Engineer: The target is a DUF2203 domain-containing protein from unclassified Candidatus Eisenbacteria: MKLTLFSIDEANETLARIRPELERLVGTKRAFDRLQRRVDVLSLASAGAGPTNPDAVELKNLLERRRVLGERLKEGVNAVQRSGCVVKDLERGLVDFYSIAGDRLIFLCWQLGEPEVQHWHSLESGFQGRQPLKPTERS

The starting design is a 65-residue minibinder: SKSERRVVSQLKRHSKILIKKEKKAGKTEIVARLEKYLDMLEKGEADSEDFEEIIEFIVWVYANQ

Predicted structure:
């Protein structure tokens, strides 16, 4: 895989192509997390139960469903990242694009719910240090 | 290329910063890897795939300080 450096326009074009997959992945992540909470509860409820206990049987089914969702998440993240972006936080739908501003290596930053790439951050600061793009940077 | 020179310059800069910080923290394995990357960058031996590896490691080190 080659490093792709994105302009703002290139990042927005890529984002438009991958957004349906990103939205699907965020939904899958939320389903995975809901399933994980059910697994946690049922694990406690079935502690010490034999393998034919109804709670133990249901737990086994939930674990298999969690495994399937986990595989779908891995596949989907890989598919999105083949476009050259980095999935930083799947629960938030947070995606970074490698970019350069003058002679400085940066990330263009997008989060699900934002209409387009409107922020950036330095390598050292991460999402917490994200700053808005200036009007001239968007041109 | 101009873009490659800019990337190399930035990766060298971050590597040097982190080597200094991680030496003070006693993180010898992180320092060893950063020194390997810095040497590759200084010799012009890093390719595009190496840049991605180096960037991801640098980002990881910053996140785990």
């Amino acid at each position: 895989m080659k490093l792709t450096l994105f302009s703002i326009d290139e990042a927005n074009e890529t984002l438009a192509r991958i957004r349906p997959e990103l939205e699907r992945l965020v939904g899958t992540k939320r389903a995975f997390d809901r399933l994980q909470r059910r697994v946690d509860v049922l694990s406690l409820a079935s502690a010490g139960a034999g393998p034919t206990n109804p709670d133990a049987v249901e737990l086994k089914n939930l674990l298999e469903r969690r495994r399937v969702l986990g595989e779908r998440l891995k596949e989907g993240v890989n598919a999105v990242q083949r476009s050259g972006c980095v999935v930083k936080d799947l629960e938030r739908g947070l995606v970074d694009f490698y970019s350069i501003a003058g002679d400085r290596l940066i990330f263009l930053c997008w989060q699900l719910g934002e209409p387009e790439v409107q922020h950036w951050h330095s390598l050292e600061s991460g999402f917490q240090g994200r700053q808005p793009l200036k009007p001239t940077e968007r041109s | 290329s101009k873009s490659e020179r800019r990337v190399v310059s930035q990766l060298k800069r971050h590597s040097k910063i982190l080597i200094k910080k991680e030496k003070k923290a006693g993180k010898t394995e992180i320092v060893a890897r950063l020194e390997k990357y810095l040497d590759m960058l200084e010799k012009g031996e890093a390719d595009s795939e190496d840049f991605e590896e180096i960037i991801e490691f640098i980002v990881w080190v910053y996140a785990n300080q």

Analyst: Every structure and binding effect here is computed, not measured.

Engineer: Can you tell me whether giving the binder phenylalanine in place of Glu52 and alanine in place of Ile55 improves or worsens binding?

Analyst: It greatly worsens predicted binding. In the starting design's third helix, Ile55 rests against target Leu3, Tyr98 and Leu105, while Glu52 grazes target Lys2 and Leu3. The mutant cannot be placed reliably on the target, and neither edit can be blamed alone.

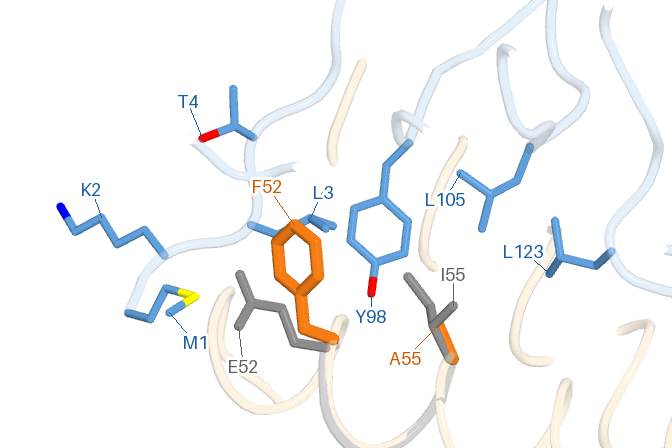
Phe52 and Ala55 are laid onto the parent's pose near target Leu3, Tyr98 and Leu105, with old side chains gray, new ones orange and target residues blue. The close-ups each come from a single predicted structure, whose polar contacts are dashed; only those that persist from model to model count as bonds in the text.

Engineer: Does phenylalanine in place of Gln10 render the binder less effective?

Analyst: Yes, far less effective in the prediction, with no dependable bound structure. Gln10, in the first helix, lies along target Asp103, Arg104 and Leu105 and hydrogen-bonds to the Asp103 backbone. A phenyl ring cannot make that bond, which may explain the loss.

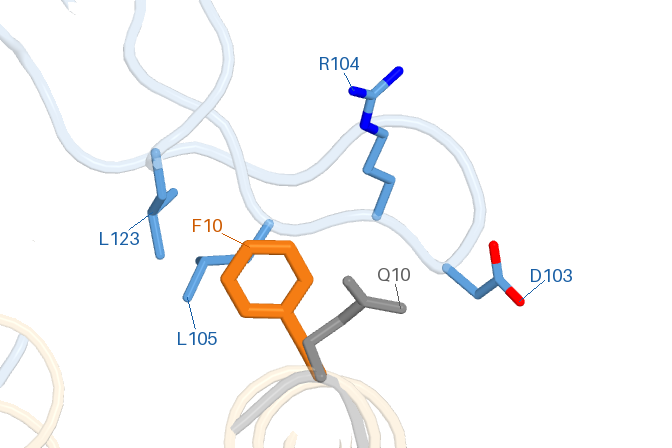
Phenylalanine in place of Gln10 is laid onto the parent's pose beside target Asp103, Arg104 and Leu105.

Engineer: Is binding preserved, improved, or reduced with leucine in place of Gln10 and methionine in place of Ile55?

Analyst: Predicted binding is sharply reduced, and the placement is uncertain. Leucine also lacks the amide that bonds to the target backbone, though methionine could separately disturb the fit against target Leu3, Tyr98 and Leu105.

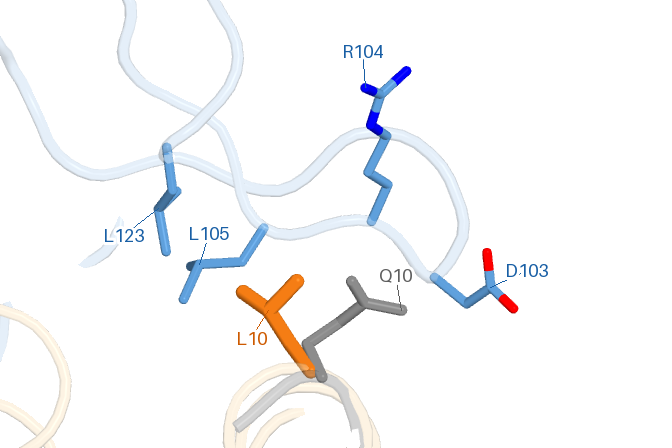
Leucine in place of Gln10 is overlaid on the parent's pose near target Asp103, Arg104 and Leu105.

Engineer: Does aspartate in place of Glu56 improve complementarity at the interface?

Analyst: Yes, modelled binding improves greatly, and this mutant becomes the parent sequence. Either acid hydrogen-bonds from the third helix to target Tyr98. Binder Gln10 now also bonds to the backbone of target Leu105, and binder Phe51 meets target Leu3. In this setting, the shorter side chain may let the helices settle more snugly.

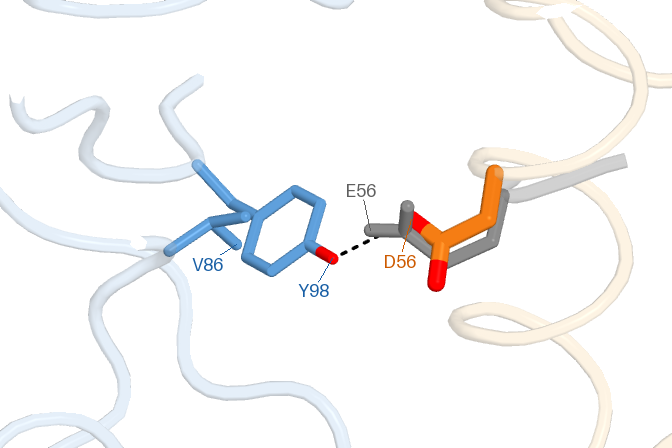
Aspartate in place of Glu56 is shown with target Val86 and Tyr98.

Engineer: Can you tell me whether valine in place of Leu11, with valine in place of Tyr62, improves or worsens binding?

Analyst: It is predicted to worsen it severely, leaving no trustworthy pose. Leu11, in the first helix, only brushes target Leu105, and Tyr62, late in the third, leans on target Glu124. Valine has less reach and suits helices less well, so either edit could be costly.

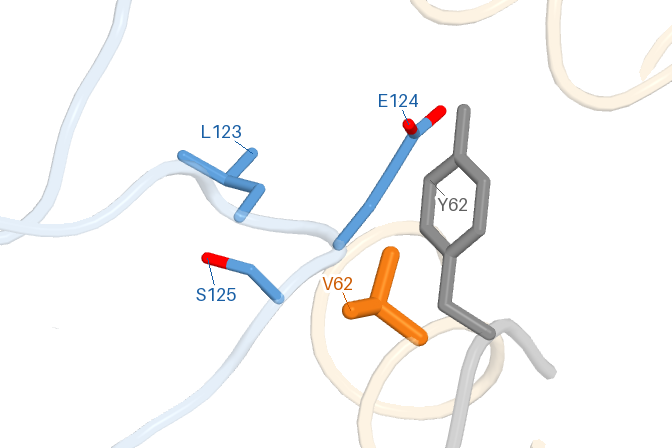
Valine in place of Tyr62 appears beside target Leu123, Glu124 and Ser125.

Engineer: Does asparagine in place of Phe51 make the binder less effective?

Analyst: Yes, it is expected to be much less effective. The ring in the third helix covers target Leu3, which the small, polar asparagine hardly reaches. Binder Gln10 also loses its bond to the target Leu105 backbone, suggesting that this hydrophobic contact steadies the wider interface.

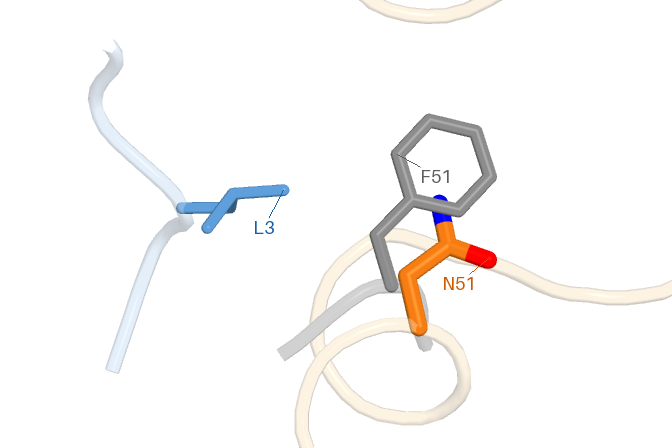
Asparagine in place of Phe51 is shown with target Leu3.

Engineer: Is binding preserved, improved, or reduced with asparagine in place of Leu11 and glutamine in place of Ile55?

Analyst: Heavily reduced, by prediction, with no clear docking arrangement. Both edits put polar amides near target Leu105, and binder position 55 also faces target Leu3 and Tyr98. Burying amides without bonding partners is a plausible penalty.

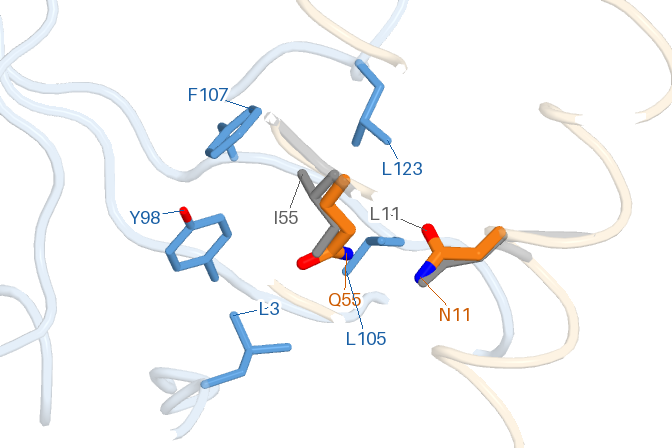
Asn11 and Gln55 are laid onto the parent's pose near target Leu3, Tyr98 and Leu105.

Engineer: Does glutamine in place of Tyr62 improve complementarity?

Analyst: No, computed binding is far worse, and the mutant has no reliable placement. Glutamine keeps some polarity but lacks the broad ring that lay against target Glu124. With only this edit made, the tyrosine itself appears important.

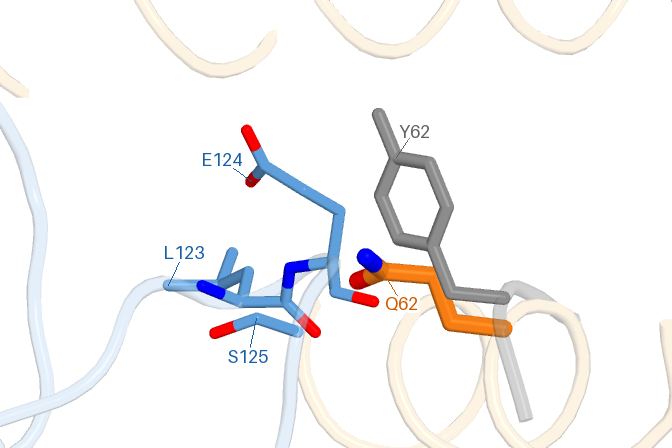
Glutamine in place of Tyr62 is overlaid on the parent's pose by target Leu123, Glu124 and Ser125.

Engineer: Does leucine in place of Ile55 improve or worsen binding?

Analyst: It worsens predicted binding greatly. Leucine still touches target Leu3 and Tyr98 but trades Leu105 for Leu123, while binder Glu52 picks up target Met1 and Leu3. The altered branching may shift the helix, although these contacts do not explain so large a drop.

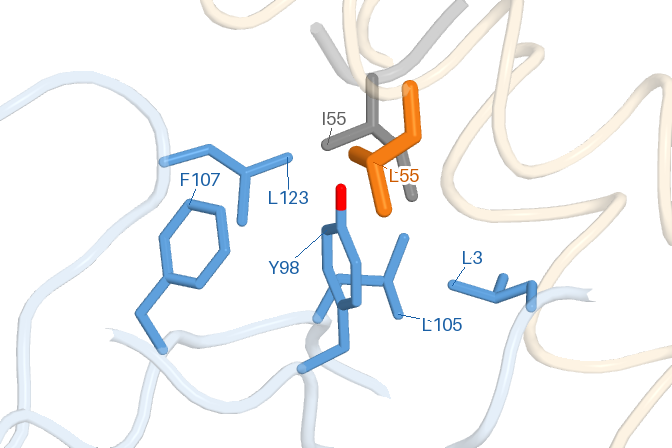
Leucine in place of Ile55 appears among target Leu3, Tyr98, Leu105 and Leu123.

Engineer: Do phenylalanine in place of Glu52 and aspartate in place of Val59 render the binder less effective?

Analyst: Yes, far less effective as modelled. Phe52 gives up a hydrogen bond to target Tyr98 but lies against Met1, Leu3 and Tyr98. Asp59 exchanges valine's contact with target Phe107 and Leu123 for a salt bridge to target Lys88. Binder Ile55 and Ile58 take up those hydrophobic contacts, yet binder Gln10 and Ser48 lose bonds to the target backbone at Leu105 and Leu3. The new charge may pull the binder out of position.

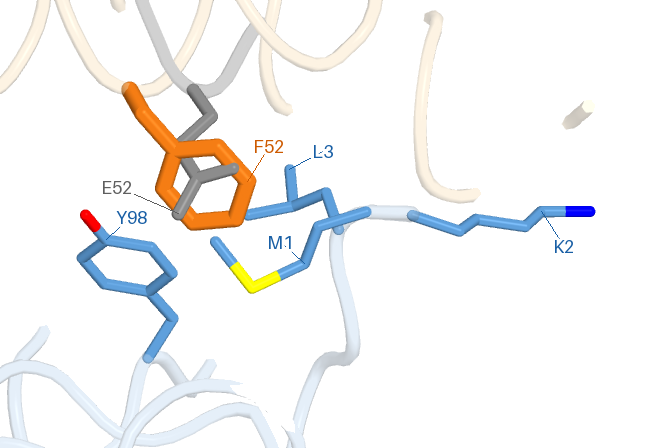
Phenylalanine in place of Glu52 is shown with target Met1, Lys2, Leu3 and Tyr98.

Engineer: Is binding preserved, improved, or reduced with phenylalanine in place of Tyr62?

Analyst: Greatly reduced in the prediction. The ring still meets target Glu124 and adds Leu123, but binder His14 loses its contact with that leucine. Binder Glu52 also gains target Leu3. Tyrosine's hydroxyl seems to matter, though no hydrogen bond to the target shows why.

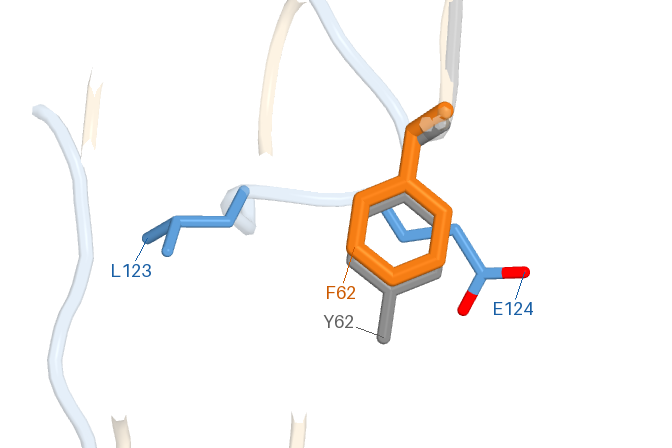
Phenylalanine in place of Tyr62 sits beside target Leu123 and Glu124.

Engineer: Do isoleucine in place of Arg6 and phenylalanine in place of Glu52 improve complementarity?

Analyst: Yes, predicted binding improves, and both edits join Asp56 in the parent sequence. In the first helix, Ile6 gives up arginine's salt bridge to target Asp103 and its bond to the Gly102 backbone, resting on target Ile100 and Asp103. Phe52 loses the bond to target Tyr98 but spans Met1, Lys2, Leu3 and Tyr98, and binder Glu49 gains a bond to the target Met1 backbone. Nonpolar packing may outweigh the lost polar interactions.

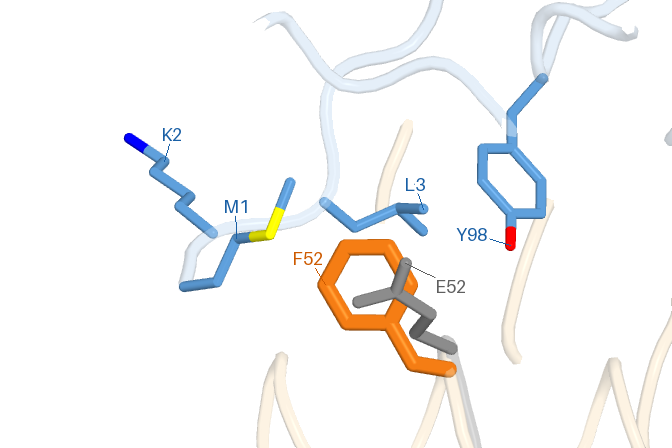
Phenylalanine in place of Glu52 appears with target Met1, Lys2, Leu3 and Tyr98.

Engineer: Can you tell me whether leucine in place of both Ile6 and Ile58 improves or worsens binding?

Analyst: Neither; the prediction looks about neutral, so the parent sequence stays. Leu6 keeps target Ile100 and Asp103, while Leu58 loses an already faint touch on target Leu123. Binder Tyr62 gains that leucine, as binder Leu11 and Phe51 slip off target Leu105 and Leu3. These shifts appear tolerable together.

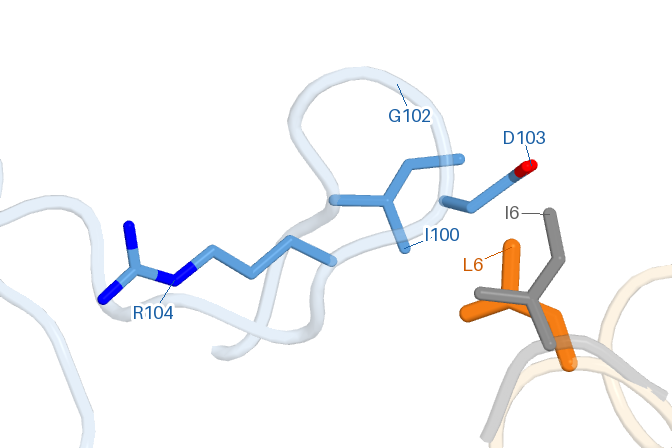
Leucine in place of Ile6 is shown near target Ile100 and Asp103.

Engineer: Does arginine in place of Glu49 render the binder less effective?

Analyst: No, it is computed to be about equally effective, and the edit is not kept. Glu49, in the third helix, bonds to the backbone of target Met1, which arginine only skims. Neither that bond nor the negative charge seems essential.

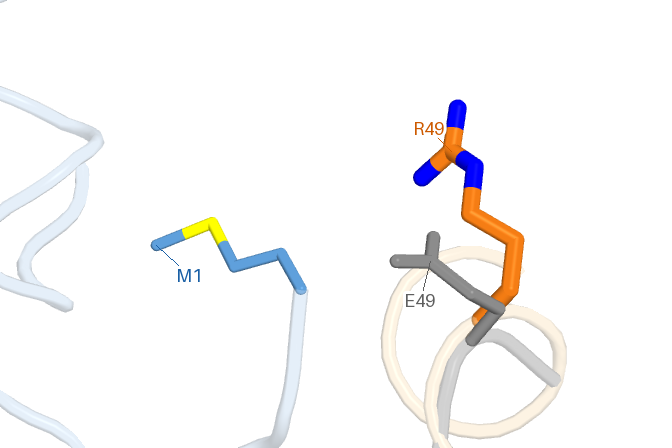
Arginine in place of Glu49 is shown with target Met1.

Engineer: Is binding preserved, improved, or reduced with methionine in place of Ile6 and histidine in place of Leu11?

Analyst: Predicted binding is much reduced, with no convincing complex. In the parent sequence, Ile6 contacts target Ile100 and Asp103, and Leu11 sits against target Leu105. A polar ring may suit that leucine poorly, but the flexible methionine could contribute too.

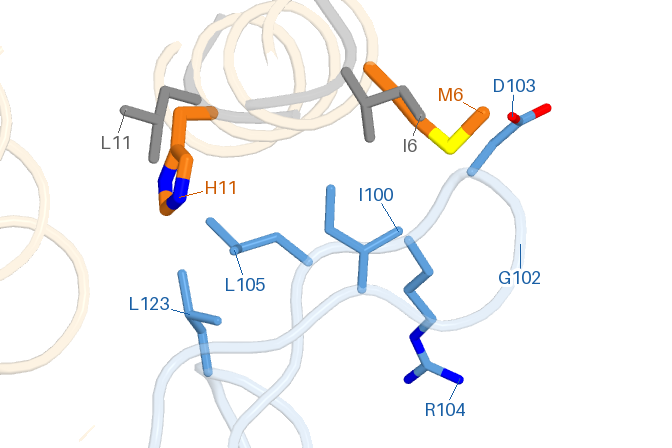
Met6 and His11 are laid onto the parent's pose near target Ile100, Asp103 and Leu105.

Engineer: Do alanine in place of Ile55 and glutamate in place of Asp56 improve complementarity?

Analyst: Yes, modelled binding improves, and this becomes the parent sequence. Ala55 keeps target Tyr98 but releases Leu105. Asp56 had come to barely reach Tyr98, whereas Glu56 hydrogen-bonds to it and lies against both it and target Val86. Binder Ser48 gains a backbone-to-backbone bond with target Leu3, and binder Glu49 trades its bond to target Met1 for contact with Lys2. A smaller residue beside a longer one may let the helix reseat.

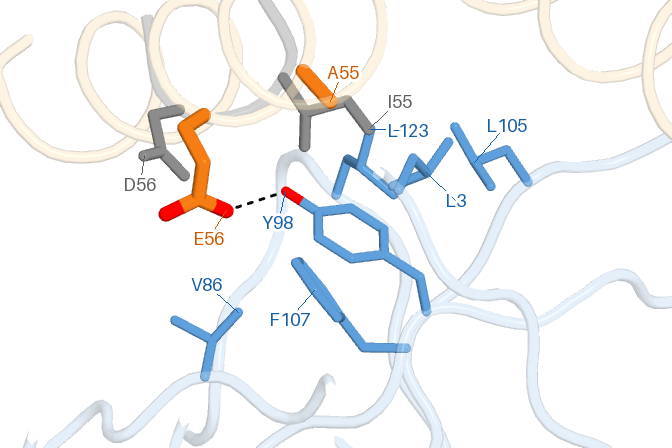
Ala55 and Glu56 appear with target Leu3, Val86, Tyr98 and Leu105.

Engineer: Do tryptophan in place of Glu56 and arginine in place of Tyr62 improve or worsen binding?

Analyst: They are expected to worsen it greatly. Trp56 loses target Val86 and the hydrogen bond to Tyr98, although Arg62 still meets target Glu124. Binder Leu11, Phe52 and Val59 come away from target Leu105, Tyr98 and Leu123, respectively. Either edit could cause this broad loosening.

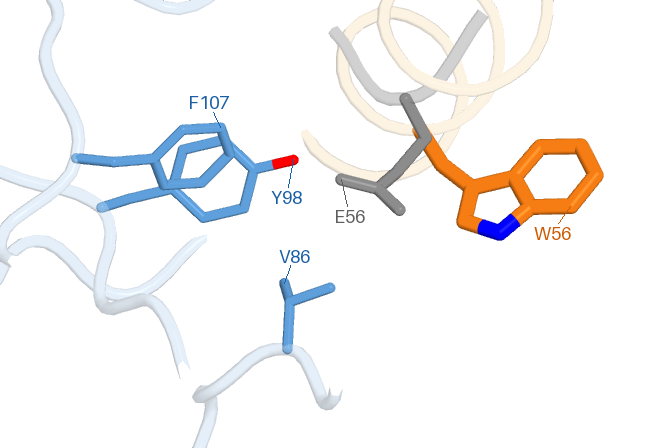
Tryptophan in place of Glu56 is shown near target Val86, Tyr98 and Phe107.

Engineer: Does lysine in place of both Leu11 and Ile58 make the binder less effective?

Analyst: Yes, far less effective by prediction, and its position on the target is unresolved. Leu11 contacts target Leu105, and Ile58 lies at the edge of target Leu123. Charges probably fit poorly beside these leucines and might also unsettle the binder's own fold.

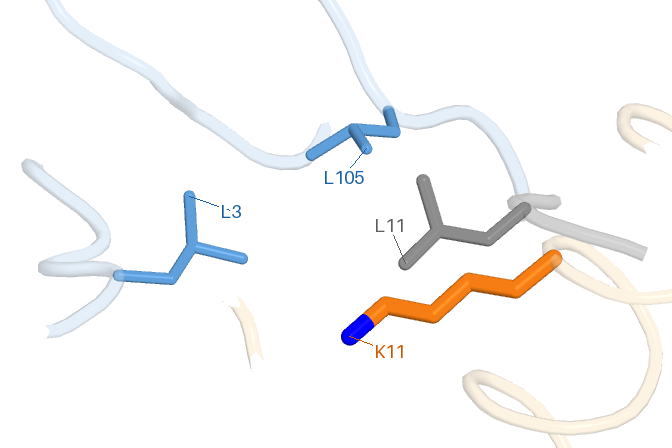
Lysine in place of Leu11 is overlaid on the parent's pose near target Leu3 and Leu105.

Engineer: Which design is best overall?

Analyst: The predictions favor the one with Ile6, Phe52 and Ala55, and position 56 back at glutamate: SKSERIVVSQLKRHSKILIKKEKKAGKTEIVARLEKYLDMLEKGEADSEDFFEIAEFIVWVYANQ

Its modelled interface is confident, and its predicted binding is far better than the start's. It differs from the poorly performing first mutant only by isoleucine in place of Arg6, so that edit makes a large difference in this background.

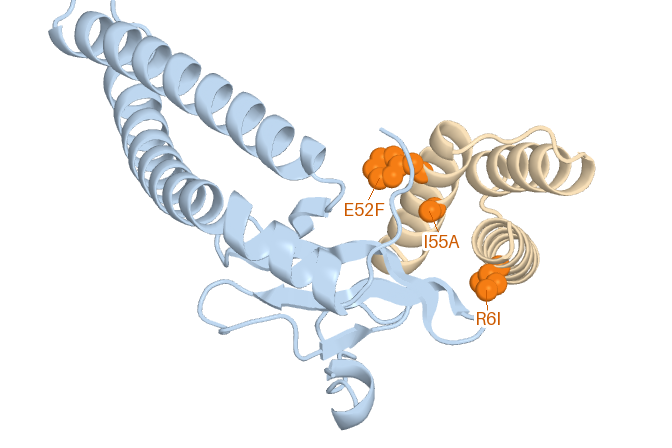
The final complex shows the target in pale blue and the binder in pale orange, with side chains changed from the start as orange spheres.

Engineer: What does this target want from a binder?

Analyst: The predictions favor hydrophobic packing held in register by bonds to the target's backbone. On the binder's first helix, that means Gln10 bonding to target Asp103 and Leu105, an aliphatic residue at position 6 against target Ile100, and probably Leu11 against target Leu105.

On the third helix, they favor Phe51 and Phe52 around target Leu3, with Ser48 bonding to its backbone, Val59 against target Phe107 and Leu123, and Tyr62 against target Glu124. Binder position 56 suits an acid that reaches target Tyr98, and its preferred length seems to depend on context: aspartate in the starting background, glutamate in the design with Ile6, Phe52 and Ala55. Binder position 49 tolerates a charge reversal.

The clearest things to avoid in the binder are a ring at position 10, a small polar residue at 51, and even the mild-looking leucine at 55 or phenylalanine at 62. Polar or charged residues at 11 and 59 also look unfavorable, though that evidence comes only from paired edits.